# Reshaping a minibinder's interface with a HicB antitoxin

A tyrosine stood in a loop of the target, a HicB family antitoxin from a toxin-antitoxin system, offering both an aromatic ring and a hydroxyl group. The rest of the site comprised a largely nonpolar helix face, strands bordered by acidic residues, and several basic side chains. A 92-residue minibinder was edited against this surface, with a script choosing each round's edits and applying them to the best design so far. All structures and changes in binding came from computation, not from experiment.

Target sequence: MKNLEYYLNLPYEIIIKKLSDEDGGGYFARYKDFPYIMGDGDTQIQALEDAKEAFKCAISLMLEKGDYIKEPLNEESKVRINITLPKSLVEAIDQVSNNRSKFLADVAFRALR

Starting binder sequence: GRFRLRLERRRVAEGMPDEEGRRLFEELMELVERGEYEEAMEVYKKLVEMYKDEMEEDLRRLAEAIAESEDPRSVGVGALALLEMFAEQLAR

Co-folded model of the target and the binder:
């Protein structure tokens, strides 16, 4: 069973940026795969640790409810395939996504949980 | 470390069309910044109930899970999630 420790050790990408003085200064950190999981701090390390605590909280709650938890993908794990889909479905996907493969993979993982 | 995004919080609040929603959002951000998490959770629950039908599914599930949490400090995660949601709505 995949537990909190399993997800804590996955190679999720975290984006860190310096905040302008107008934004209150310091640093901001956000998980790329979970846009609603973020943190801040006076230093890059503090911002990272704050984001990691938010991550722990969110993942713990998702595990308690049995919700799907997206895992990071890398190029070595991707397989190129050719598929045929209804035109109207592809058009609908394009209206809400700029990456068909990512959209389909996200939906499939959610369904297979 | 919460809520150093003061410019974004103000921009979002000024752009919210609903006065009651704006009031609750501003109250939530202030309470979390001061570390008054139990009071923040009560305001947070009102906001989630008010906006849950506007949330995308992944956000709604997280927001509701936080509202049911026995640890009120989890409200900080929820408050930032709402900030991001409102910011995204304004950018559209």

At the start, the binder's N-terminal loop lay along the target's strands, while its helices 4 and 5 met the target's helix face and that tyrosine, Y36.

## Target Y36 and the binder's N-terminal segment

Round 1 combined L5W and L59W, and the modelled interaction got much weaker. Binder L5 had rested against target L19 and F28, and binder L59 against target Y36. Tryptophan is much bulkier than leucine and may have crowded either spot, but the variant could not be placed reliably on the target, so its new contacts were unknown.

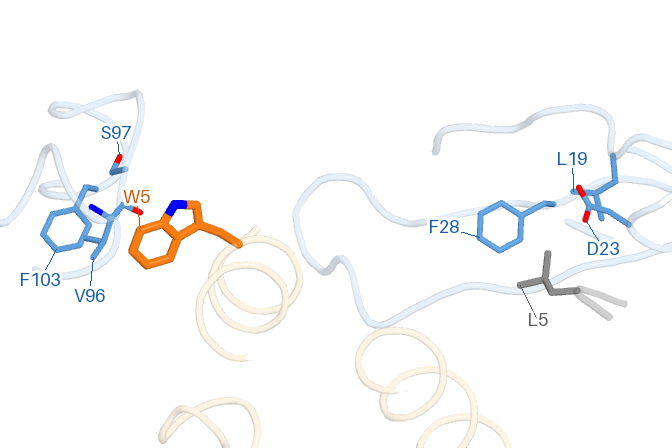
L5W near target L19, D23 and F28, overlaid on the earlier pose, with the old side chain in gray, the new one in orange and target residues in blue. Throughout, dashed lines are the polar contacts of just the one model drawn; the text counts only contacts that most of the models share.

Round 2, with G1Y and L59F, gave what was expected to be a much weaker binder. Binder G1 had only grazed target D40 and D50. Tyrosine put a large ring on that flexible chain end, while phenylalanine replaced the leucine beside target Y36. No dependable binding arrangement emerged to show which edit mattered.

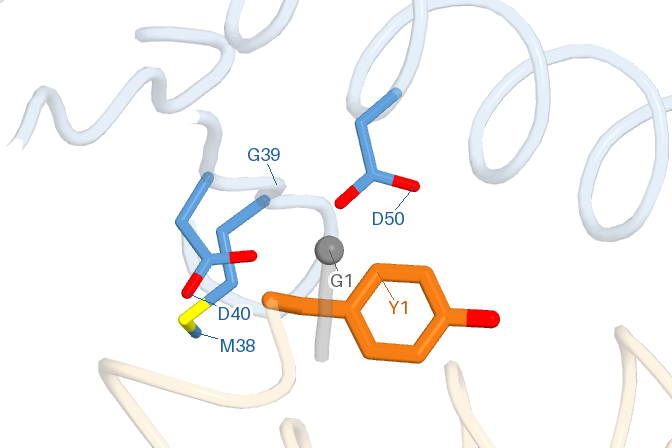
G1Y near target M38, D40 and D50, with the variant overlaid on the earlier pose.

In round 3, G1F and L59Y weakened the modelled interaction. The same two rings had traded places, moving the hydroxyl from the chain end near target D40 and D50 to the position facing target Y36. The binder's placement was again uncertain, leaving the smaller loss unexplained.

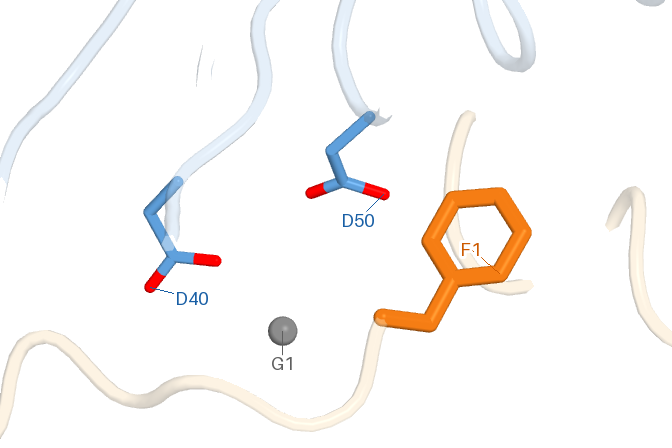
G1F beside target D40 and D50, superimposed on the earlier pose.

Round 4 introduced R4F and E68V, and predicted binding fell sharply. Binder R4 had formed a salt bridge with target D42 and lain against target D40, to which its backbone also hydrogen-bonded. Binder E68 had paired with target K65. The new complex was too uncertain to inspect, but neither replacement carries a charge, so lost charge pairing was a plausible cause.

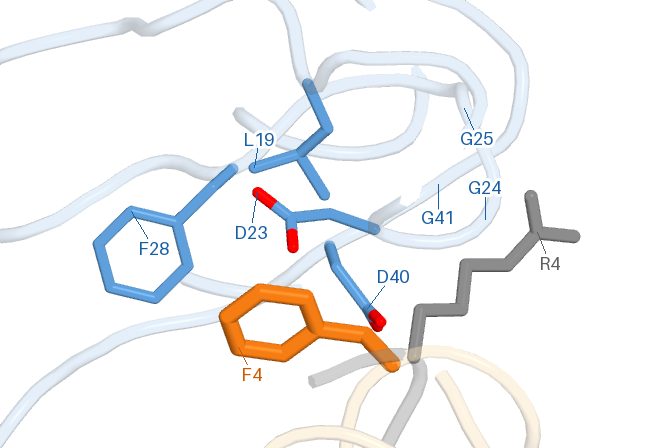
R4F among target L19, F28, D40 and G41.

Round 5 brought together L7E, L59F and E88L, for an expected weaker binder with no trustworthy pose. Binder L7 had brushed target E22 and D23, which might repel a glutamate. Leucine at binder position 88 could not keep the side-chain hydrogen bond to target Y36, and L59F altered another neighbour of that ring. Any of these could have contributed, and the starting design remained the best so far.

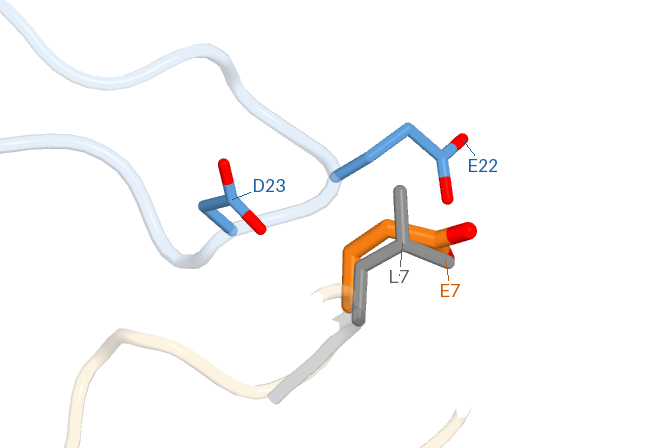
L7E next to target E22 and D23.

## Helices 4 and 5, from target D50 to K70

Round 6 paired D18N with L80K, and the modelled interaction got stronger. Binder L80 had leaned on target M38. Lysine kept that contact and added a salt bridge to target D50, as suits a hydrocarbon stem ending in a positive charge. Elsewhere, binder R11 gained a salt bridge to target D23. Binder position 18 made no consistent target contact before or after, so L80K was the likelier contributor, though it was not tested alone. Both edits were carried forward.

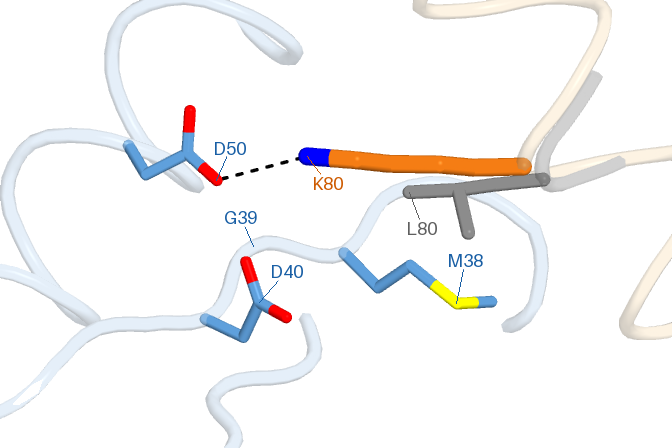
L80K alongside target M38, D40 and D50.

With E57W and K80W, the round 7 design was expected to be a far weaker binder. Binder E57 had made only glancing contact with target R110, whereas K80 had engaged both target M38 and D50. Tryptophan could not supply the charge that D50 had paired with, and its bulk might have fitted poorly at either position. No reliable pose was available to check this.

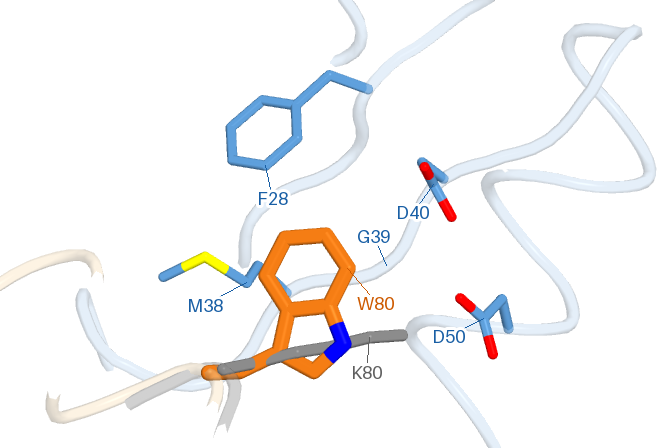
K80W near target F28, M38 and D50.

Round 8 tried D58E and A63F, and the modelled interaction became much weaker. Binder D58 had formed salt bridges with target K70 and R110, and glutamate preserved its charge. Binder A63 had no lasting target contact, so a large ring there may have disturbed the binder's own packing. With the binding geometry unresolved, that remained a guess.

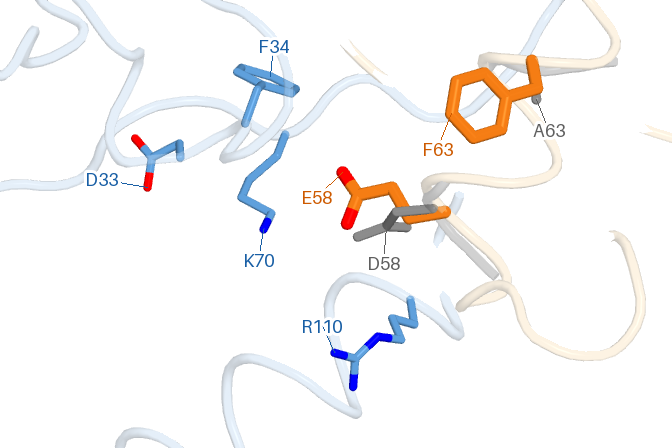
D58E and A63F with target D33, F34, K70 and R110.

## Around target P35, Y36 and D67

Round 9 made Y44F and E84Y, yielding a design expected to be a stronger binder. Binder E84 had paired with target R30 and touched Y36 and M38. Tyrosine instead settled against target P35 and Y36, whose rings make natural partners for an aromatic side chain. Binder D58 and L62 also came into contact with target Y36, while binder E88 lost its hydrogen bond to it. Better packing may have outweighed the lost polar contacts, although Y44F, away from the interface, could have helped indirectly. Both edits were kept.

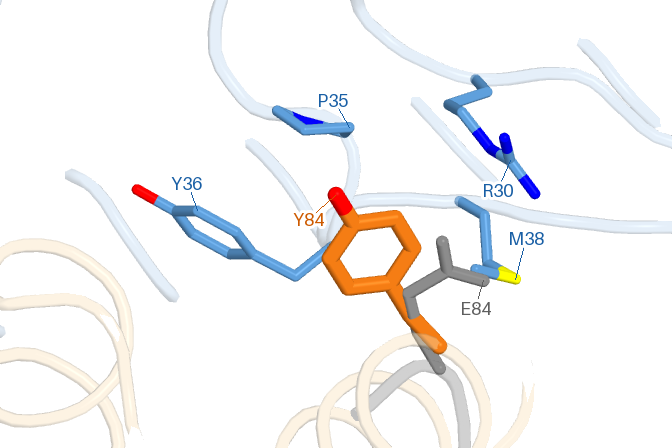
E84Y beside target R30, P35, Y36 and M38.

After L59W, A81Q and Y84F in round 10, the modelled interaction was weaker. Binder W59 still lay against target Y36. Where binder A81 had scarcely reached that ring, glutamine touched target Y36 and M38 and hydrogen-bonded to their backbones. However, the binder shifted: its F84 sat on target F28 and M38 rather than P35 and Y36, its K80 left target M38, and its L7 left target E22. The new bonds, including a salt bridge from binder E88 to target R30, apparently did not repay that rearrangement.

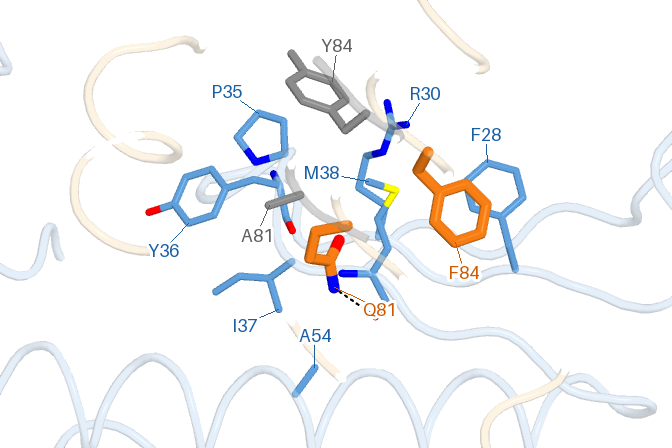
Y84F and A81Q among target F28, P35, Y36 and M38.

Round 11 tested D58I and A65W, and predicted binding dropped steeply. Binder D58 had touched target Y36 and paired with K70 and R110, charges that isoleucine cannot match. Binder A65 had sat against target K65, perhaps with too little room for tryptophan. The variant's position on the target was too doubtful to separate these explanations.

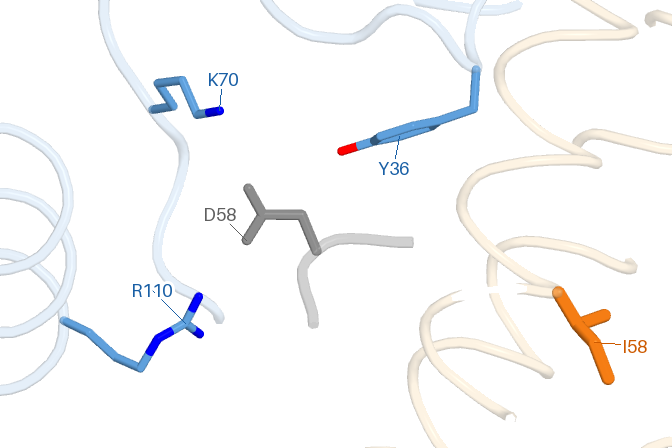
D58I near target Y36, K70 and R110, overlaid on the earlier pose.

Round 12 combined R34S, L59F and R61S, and the result was expected to be a weaker binder. Binder R61 had formed a salt bridge with target D67, despite lying against the like-charged target R110. Serine kept only a hydrogen bond to D67. Binder F59 maintained contact with target Y36, and position 34 stayed off the interface. Meanwhile, binder Y84 lost its packing against target Y36, and binder E64 replaced E68 as the partner of target K65. The losses at D67 and Y36 were both plausible costs.

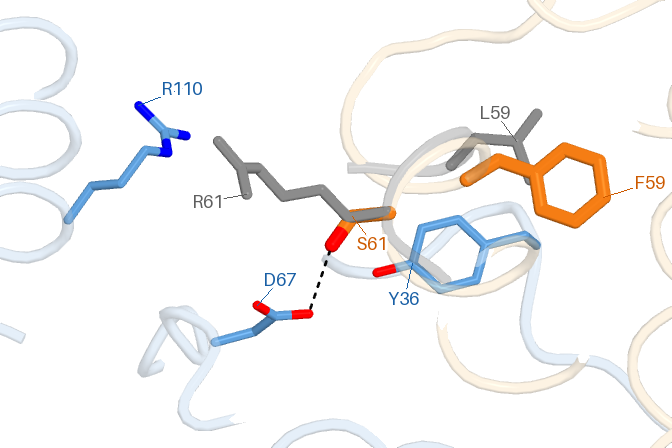
R61S and L59F with target Y36, D67 and R110.

## Target D23, the Y36 loop and the helix face

In round 13, L7Q, M50Y and S69D strengthened the modelled interaction. Binder L7 had by then been resting on target E22 and D23. Glutamine, a polar residue arguably better suited to those acids, made a backbone hydrogen bond to D23. Binder D69 lay against target L61, which serine had hardly reached, while binder position 50 had no persistent contact. Binder R4 and L5 also gained packing against target L19, and R4 a salt bridge to target D40. The benefit could not be assigned to one edit, and all three were carried forward.

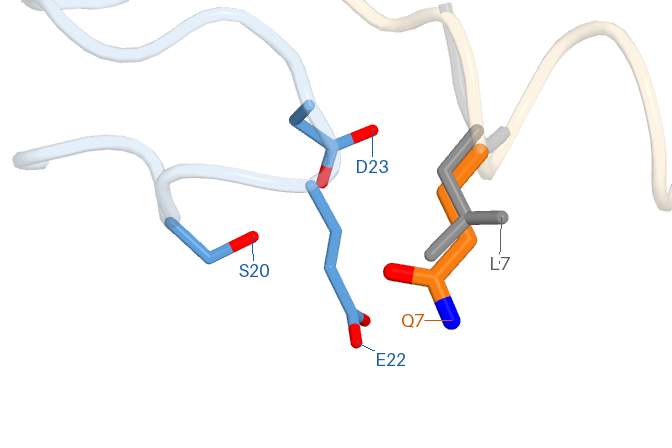
L7Q near target S20, E22 and D23, with the old binder overlaid on the new pose.

Round 14 applied R6H, M29I, D58E and G76E, producing an expected stronger binder. The longer binder E58 kept the salt bridge to target K70, packed against and hydrogen-bonded to target Y36, and no longer sat close to the like-charged target D106. Binder H6 retained the backbone hydrogen bond to target D23 and added packing there. Binder I29 made no regular target contact, and E76 came near target D50, a seemingly unfavorable meeting of acids.

All four edits were kept, though not all need have helped. The presence of D58E here suggested that A63F had been the larger problem in round 8, although the surrounding design had also changed.

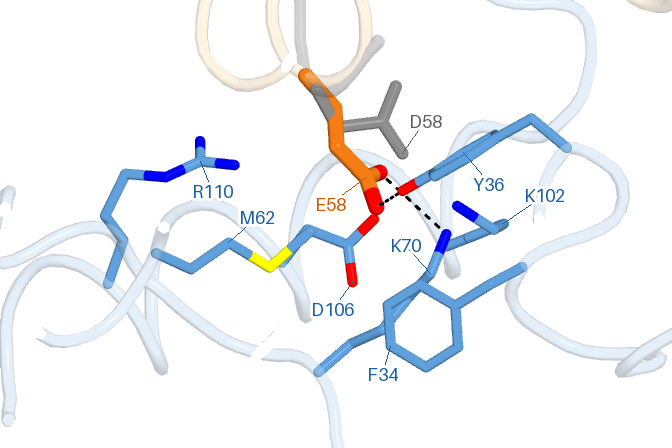
D58E among target Y36, K70, D106 and R110.

With L5H and Q7L in round 15, the modelled interaction got weaker. Binder L5 had touched target F28 and shared a backbone-to-backbone hydrogen bond with target D23. Histidine instead met target L19 and D40, hydrogen-bonding to D40 and the backbones of G25 and Y27. Binder R4 lost its packing with target L19, its bond to G25 and its salt bridge to D40, so histidine may simply have taken its neighbour's partners. Leucine at binder position 7 stayed against target E22 and D23 but lacked the backbone hydrogen bond.

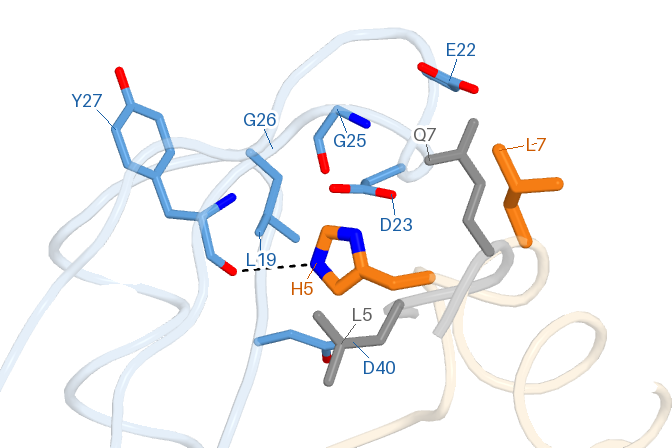
L5H and Q7L with target L19, E22, D23, G25, Y27 and D40.

Round 16 paired A65V with V77F, and the variant was expected to be a much weaker binder. Binder A65 had sat against target K65, and binder V77 against target A54 and C57. Both edits added bulk against the target's helix and might have held the surfaces apart, but no credible pose was obtained to confirm it.

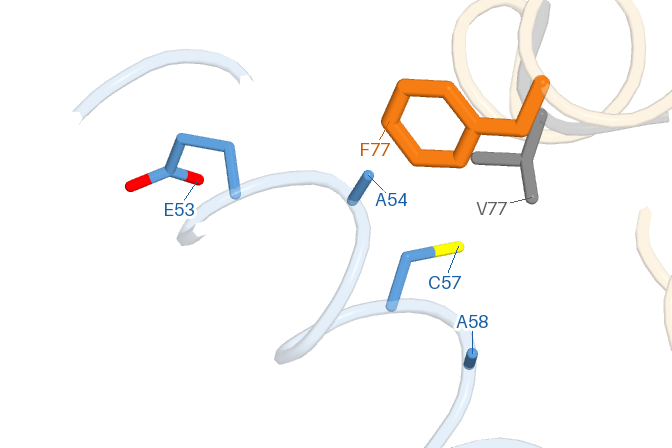
V77F facing target E53, A54, C57 and A58.

## The whole interface

The best design overall came from round 14 and was expected to be a much stronger binder than the start. It carried R6H, L7Q, D18N, M29I, Y44F, M50Y, D58E, S69D, G76E, L80K and E84Y.

Final binder sequence: GRFRLHQERRRVAEGMPNEEGRRLFEELIELVERGEYEEAMEVFKKLVEYYKDEMEEELRRLAEAIAEDEDPRSVEVGAKALLYMFAEQLAR

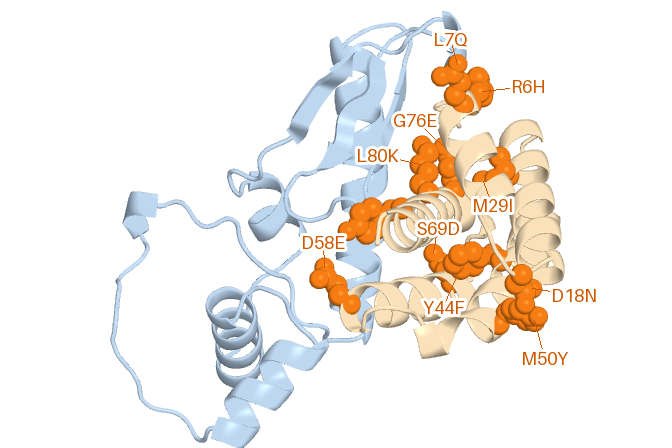
The final complex, with the target in pale blue, the binder in pale orange and side chains that differ from the start as orange spheres.

Along the target's acidic border, the predictions favored positive or polar binder residues: arginine at position 4 for target D40 and D42, histidine and glutamine at 6 and 7 with their backbones bonded to target D23, and lysine at 80 spanning target M38 and D50. Around target Y36, they favored glutamate at binder position 58, also reaching target K70, and tyrosine at 84, also covering target P35. Binder R61 supplied the charge for target D67.

Modest nonpolar side chains carried much of the remaining packing: binder L5 on target F28, L59 on Y36, L62 across Y36, A58, L61 and M62, A65 on K65, and V77 on A54 and C57. The predictions disfavored designs that put aromatic rings at binder positions 1, 5 or 59, enlarged 65 or 77, or removed the charge at 4, 58, 61 or 80. Since edits always came in groups, these preferences described combinations more firmly than single residues.